# Designing a minibinder against a putative SapC family protein

The target, a putative SapC family protein from Streptomyces: MTLPRTERHGAAQQLATLLGVEFPEAAVTYPIVFSQGPRGLTPCALLGLERGRNQYVTQNGEWRPHAYLPASVRAYPFFPVVEDDGEVRVHIDADYDGWSTVEGERLFEEDGSLTPLLTERVELLLECAREAMPTRDFVQELLRLDLLEQRTTTMARPGGATVGIGDIWVISEERLREIGADGSPADLLSLHLKGHLKLIHAHLVSLHNLTRLYGELFDG

The starting binder, 66 residues long: MREKIEEVLQRFREKSPGFELLKLKLYKVPSDDPDKDLFAVVLAIRHKKTGEFEIYINFIEVDKNN

The predicted pose of the binder on its target:
Amino acid sequence: MTLPRTERHGAAQQLATLLGVEFPEAAVTYPIVFSQGPRGLTPCALLGLERGRNQYVTQNGEWRPHAYLPASVRAYPFFPVVEDDGEVRVHIDADYDGWSTVEGERLFEEDGSLTPLLTERVELLLECAREAMPTRDFVQELLRLDLLEQRTTTMARPGGATVGIGDIWVISEERLREIGADGSPADLLSLHLKGHLKLIHAHLVSLHNLTRLYGELFDG
Amino acid sequence: MREKIEEVLQRFREKSPGFELLKLKLYKVPSDDPDKDLFAVVLAIRHKKTGEFEIYINFIEVDKNN
Repeated sequence: MTLPRTERHGAAQQLATLLGVEFPEAAVTYPIVFSQGPRGLTPCALLGLERGRNQYVTQNGEWRPHAYLPASVRAYPFFPVVEDDGEVRVHIDADYDGWSTVEGERLFEEDGSLTPLLTERVELLLECAREAMPTRDFVQELLRLDLLEQRTTTMARPGGATVGIGDIWVISEERLREIGADGSPADLLSLHLKGHLKLIHAHLVSLHNLTRLYGELFDG
Repeated sequence: MREKIEEVLQRFREKSPGFELLKLKLYKVPSDDPDKDLFAVVLAIRHKKTGEFEIYINFIEVDKNN
């Protein structure tokens, strides 16, 4: 089963949303950051430091070999979104070029059966839907504990052009240490028991990928 | 089970005015609770005026041995 042309659709993407369960694998490849979305801060893989450029997609439109592919990228043309009440809506990109020959048959055949496209994506979409609320709960706990701080990754490259992305959030190591030091061990225990501490550490480790992304801009 | 599916349908009607239900599918999915089965109720819906398609996913739990 070949990948759809969806990887080429991401060539201009700076961010891809992530579910909490993706953090361990994503952290190997991407800086994980938090970016403001329509329903609040959302964890994302940072894909590039220049607007309109995904440093993980080559000029041929292929995603970098052996890099973990975020679920949101794999789900294209489907976009699962958690609603305020925890229900999940899946939006569909009407401009997906895979529809170009069979308009009106994107989801179901005339007999009510699933199209091949939807069949191929169902398990992924259900997993995204199951993990959406746990991911939102993680972010809400970070906000409750005041662990997020705003950062700017913009910098001048040699030659004077500005690169990077503004208005992202990361977890403050100082604030995390203060939770343990200032006599709130119940909060730290709660993070551990909920599996949130694992995600926090994956996020913090992932930020070392920023150095590589910056270096790649100057090397080529 | 039927009662929980009807609750999903009622919320769809309340939250999605202007959409029509095209198809409902149930999928049994892994459950973290050993005493319950977990099902995804998947609604394929279409906006009556714009023709826009969406998928609406809800989860329901059902006690085993019911």

The binder's third strand pairs with the target's backbone at Val88 and Val90. Nearby, the target presents a hydrophobic surface that includes Phe78, Phe108, Leu114, Leu118 and Leu126, along with charged residues such as Glu87, Arg89 and Arg130.

All structures and binding outcomes here are computed rather than measured. Each step makes one mutation in the parent sequence, meaning the best binder so far.

## Step 1: p.Ala44Phe

I need a binder at least as good as the parent sequence. Does p.Ala44Phe clear that bar?

Yes, it is predicted to surpass it by far, and the mutation is carried forward. On the binder's second strand, alanine touches only target Phe108, while phenylalanine also reaches Leu114 and Leu118. Binder Leu22 now meets Phe108 too. The larger nonpolar side chain probably fills space that alanine leaves empty.

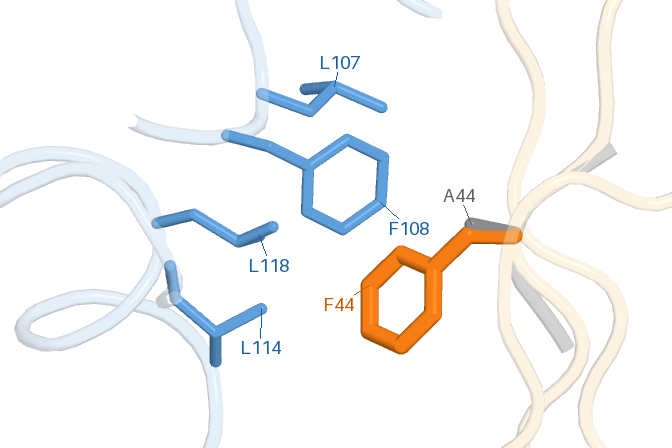
Binder p.Ala44Phe beside target Leu107, Phe108, Leu114 and Leu118, with the old side chain gray, the new one orange and target residues blue. In every panel, a dashed line is a polar contact in that particular model; some don't hold up in repeat predictions, and the text doesn't count them.

## Step 2: p.Tyr56Trp

True or false: would p.Tyr56Trp boost affinity?

False; predicted affinity stays about level, and tyrosine remains. At this third-strand position, either ring hydrogen-bonds to target Glu87 and lies against Glu87 and Arg89. A new salt bridge between binder Asp32 and target Arg130 brings no evident benefit.

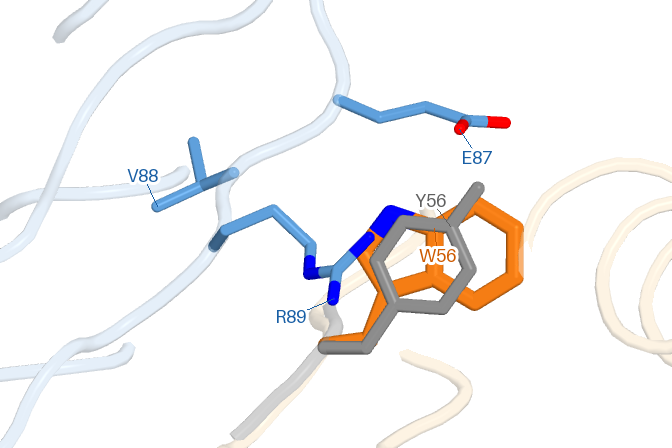
Binder p.Tyr56Trp with target Glu87, Val88 and Arg89.

## Step 3: p.Phe44Asp

Following p.Phe44Asp, how does the binder compare with the parent sequence?

It is predicted to bind far worse. Aspartate still touches target Leu114 but loses Phe108 and Leu118, and binder Lys23 lets go of target Phe108 and Gly112. Placing a charge against this oily patch likely costs hydration without supplying a partner.

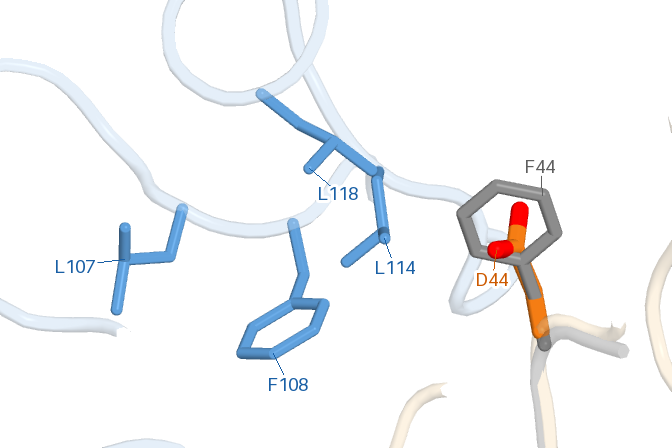
Binder p.Phe44Asp with target Leu107, Phe108, Leu114 and Leu118.

## Step 4: p.Ile55Tyr

Does p.Ile55Tyr enhance binding?

No, it sharply reduces predicted binding. Ile55, on the binder's third strand, rests against target Phe78 and Val90 and pairs with the Val90 backbone. The variant cannot be placed reliably, so its contacts are unknown. A rigid ring with a polar tip may fit this nonpolar spot poorly.

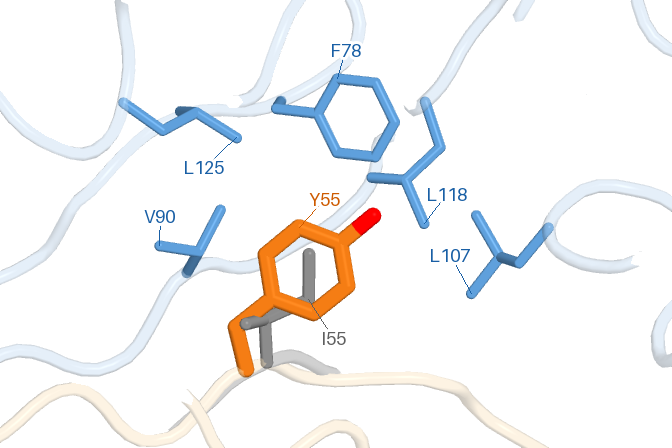
Binder p.Ile55Tyr with target Phe78, Val90, Leu107, Leu118 and Leu125.

## Step 5: p.Ile57Phe

What is the net effect of introducing p.Ile57Phe?

A net loss in predicted binding. This third-strand residue keeps its backbone hydrogen bond to target Val88 and its contacts with Leu126 and Ala129, and now also leans on Val88, Val90 and Leu125. The added contacts do not explain the loss, though the ring may crowd the paired strands.

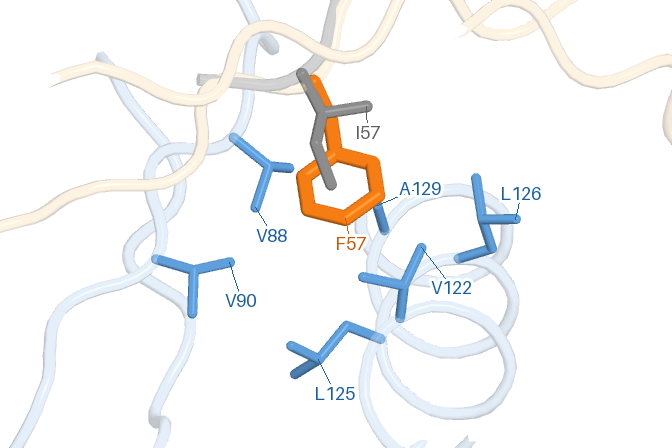
Binder p.Ile57Phe with target Val88, Val90, Leu125, Leu126 and Ala129.

## Step 6: p.Ile55Trp

Gain, loss or no change from p.Ile55Trp?

A predicted loss. Tryptophan preserves isoleucine's contacts and extends to target Leu118, Arg121, Val122 and Leu125. Taken with the tyrosine result, this suggests that position 55 suits a compact aliphatic side chain better than a large ring, however much the ring touches.

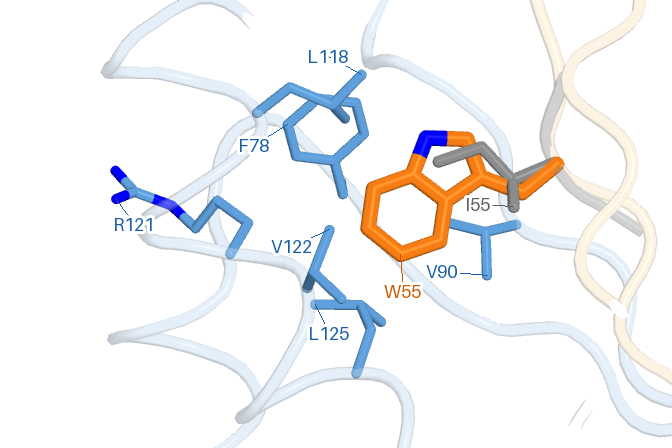
Binder p.Ile55Trp with target Phe78, Val90, Leu118, Arg121, Val122 and Leu125.

## Step 7: p.Ile5Val

I need to match the parent sequence or beat it. Does p.Ile5Val manage that?

Yes, it roughly matches it in predicted binding, though a tie leaves the parent sequence in place. Position 5 lies in the binder's first helix, where neither residue has a lasting contact with the target.

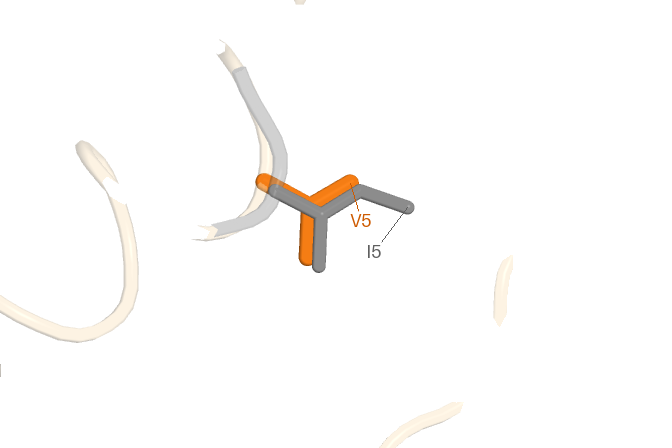
Binder p.Ile5Val, with no target residue close enough to be drawn.

## Step 8: p.Phe59Leu

True or false: would p.Phe59Leu raise affinity?

True, predicted affinity goes up, and leucine joins the parent sequence. On the third strand, phenylalanine sits against target Ala129 and Arg130, which leucine only grazes. Binder Asp32 gains a salt bridge to Arg130, while binder Ile57 loses target Leu126. The smaller residue may give Arg130 room to settle, but the same bridge appears without benefit in step 2, so it is an incomplete explanation.

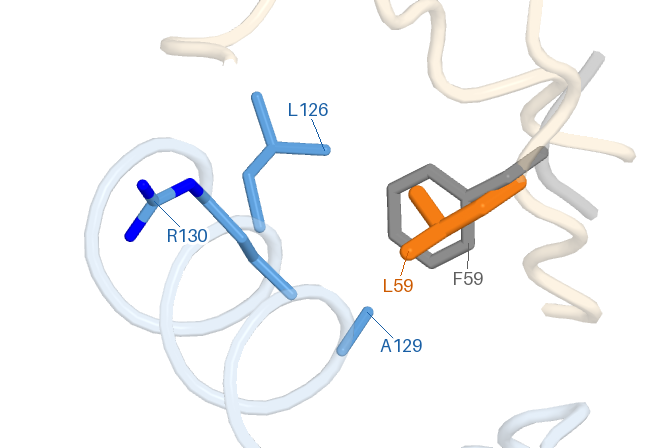
Binder p.Phe59Leu with target Leu126, Ala129 and Arg130.

## Step 9: p.Phe44Trp

After p.Phe44Trp, how does the binder compare with the parent sequence?

Its modelled binding is worse. Tryptophan meets the same target residues as phenylalanine, namely Phe108, Leu114 and Leu118, so the contacts offer no clear cause. The double ring may exceed the space available.

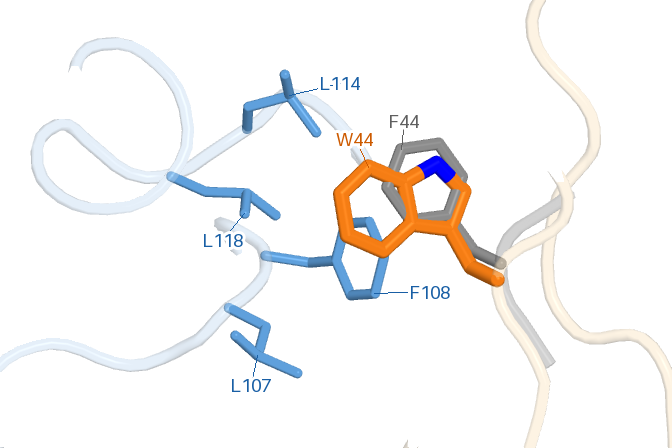
Binder p.Phe44Trp with target Leu107, Phe108, Leu114 and Leu118.

## Step 10: p.Phe44His

Does p.Phe44His strengthen binding?

No, predicted binding falls steeply, and the modelled complex is too uncertain for its contacts to be read. Histidine retains a ring but is much more polar than phenylalanine. As with aspartate, polarity seems ill suited to the patch around target Phe108.

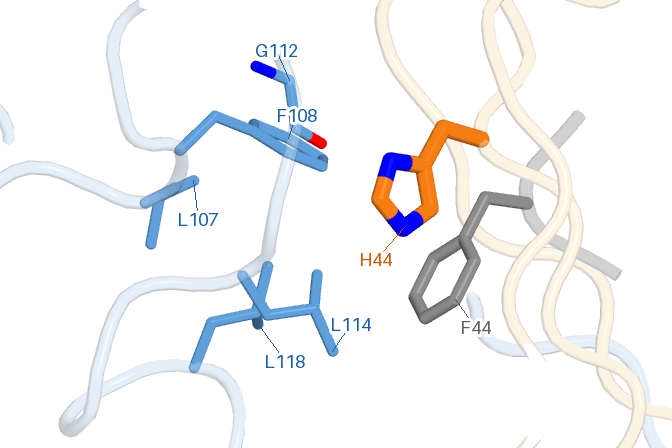
Binder p.Phe44His with target Leu107, Phe108, Gly112, Leu114 and Leu118.

## Step 11: p.Tyr56Ser

What is the net effect when the parent sequence acquires p.Tyr56Ser?

A net gain in predicted binding, so serine is kept. It preserves the hydrogen bond to target Glu87 while giving up the ring's packing against Glu87 and Arg89. Binder Ile45 now reaches Arg89 and binder Ile57 reaches target Val90, although binder Arg11 and Asn58 lose their contacts with Glu87. A small hydroxyl-bearing residue may let its neighbors fit more closely.

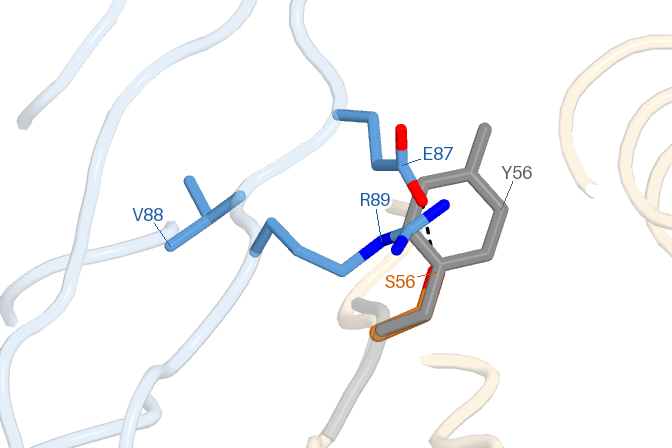
Binder p.Tyr56Ser with target Glu87, Val88 and Arg89.

## Step 12: p.Val29Glu

Gain, loss or no change from p.Val29Glu?

Essentially no predicted change, and valine stays. In this binder loop, glutamate keeps the contact with target Leu126 and adds packing and a salt bridge with Arg130. However, Arg130 loses its bridge to binder Asp32 and its hydrogen bond to the binder's Pro30 backbone. The new interactions seem merely to replace the old.

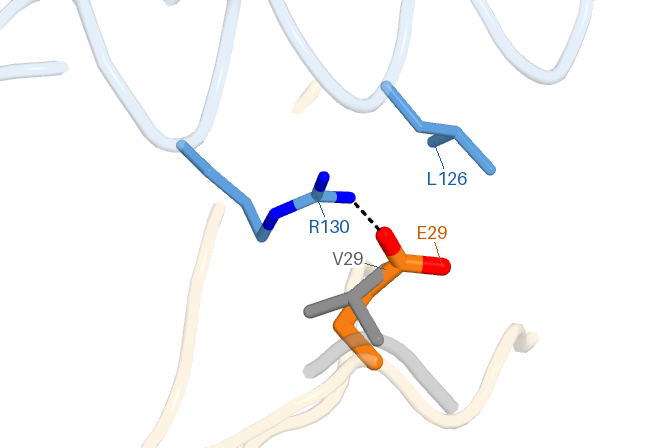
Binder p.Val29Glu with target Leu126 and Arg130.

## Step 13: p.Ser56Gln

I need a binder no worse than the parent sequence. Does p.Ser56Gln qualify?

No, it is predicted to fall short. Glutamine lies against target Glu87 and Arg89 without serine's hydrogen bond, although binder Asn58 now makes one to Glu87. Binder Ser16 and Ile45 both lose Arg89, suggesting that the longer side chain gets in their way.

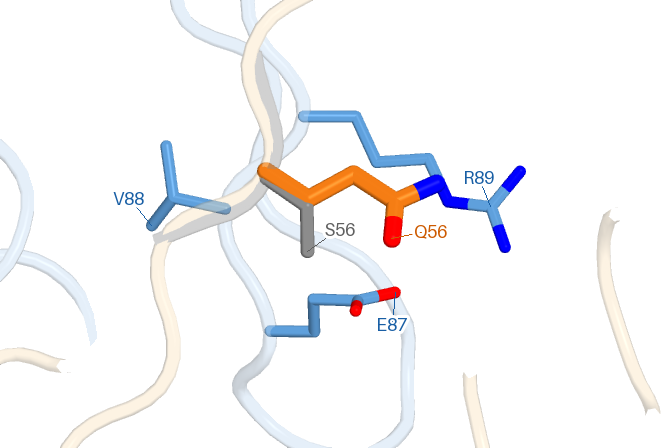
Binder p.Ser56Gln with target Glu87, Val88 and Arg89.

## Step 14: p.Ser31Gln

True or false: would p.Ser31Gln improve affinity?

False; computed affinity holds about level, and serine is retained. This loop serine only brushes target Arg130, and glutamine finds no consistent partner. Binder Val29 shifts from target Leu126 to Arg130, while binder Pro30 loses its packing there and binder Asp32 its salt bridge. The loop appears to tolerate several arrangements.

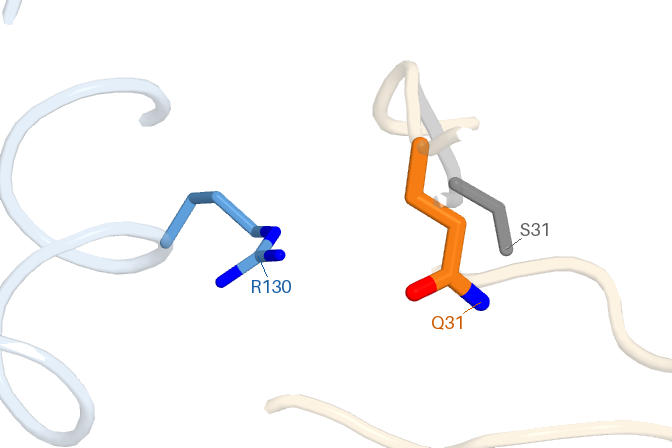
Binder p.Ser31Gln with target Arg130.

## Step 15: p.Leu22Tyr

With p.Leu22Tyr, how does the binder measure up to the parent sequence?

It is expected to bind comparably, so leucine stays. Both residues touch target Phe108 from the binder's first strand. Binder Phe53 gains a contact with Phe108, perhaps offset as binder Phe44 loses target Leu114 and binder Leu38 and Leu59 lose target Arg130.

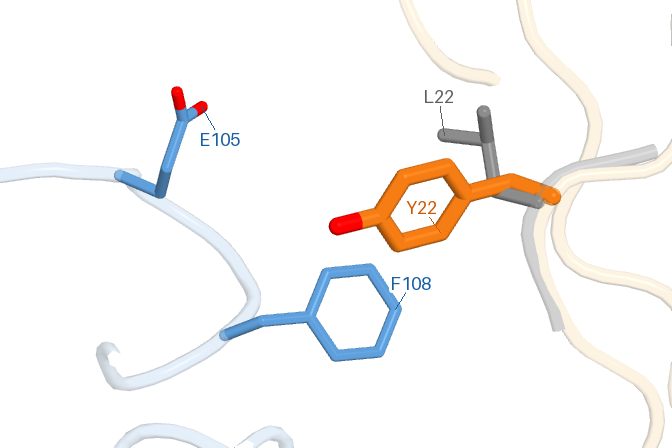
Binder p.Leu22Tyr with target Glu105 and Phe108.

## Step 16: p.Phe44Ile

Does p.Phe44Ile enhance binding?

No, predicted binding is about the same, and phenylalanine remains. Isoleucine keeps the contact with target Phe108 but no longer reaches Leu114 or Leu118. This suggests that sufficient nonpolar bulk beside Phe108 matters more than an aromatic ring or contact with both leucines.

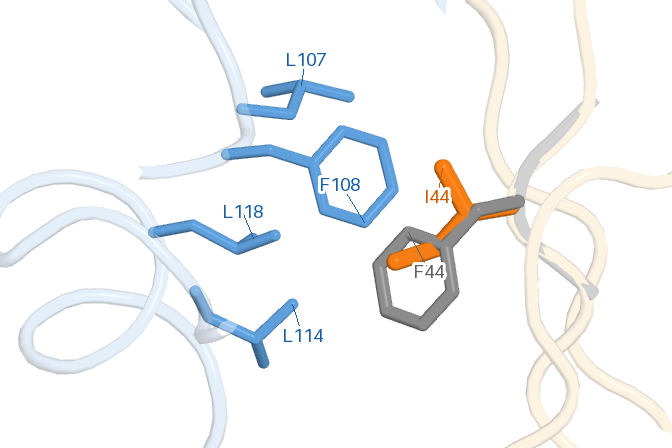
Binder p.Phe44Ile with target Leu107, Phe108, Leu114 and Leu118.

## What does this target want from a binder?

The best design carries p.Ala44Phe/p.Tyr56Ser/p.Phe59Leu and is predicted to bind far better than the starting binder, with a confidently modelled interface.

Its sequence: MREKIEEVLQRFREKSPGFELLKLKLYKVPSDDPDKDLFAVVLFIRHKKTGEFEISINLIEVDKNN

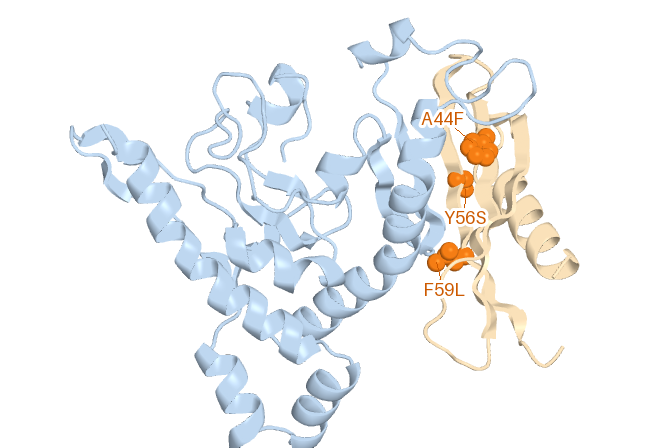
The final complex, with the target pale blue, the binder pale orange and side chains that differ from the start as orange spheres.

The predictions favor a binder strand paired with target Val88 and Val90, with isoleucine at binder positions 55 and 57. The aromatic replacements tried there all fare worse, even when they add contacts. Binder position 44 needs a substantial nonpolar side chain against target Phe108. Phenylalanine and isoleucine serve about equally, whereas alanine appears too small, tryptophan too large, and aspartate and histidine too polar.

Near the target's charged residues, the predictions favor less bulk: serine at binder position 56, hydrogen-bonded to target Glu87, and leucine over phenylalanine at 59, beside target Arg130. The mutations tried at binder positions 5, 22, 29 and 31 make little difference. The main things to avoid are polar side chains on the hydrophobic patch and large rings where the strands pair.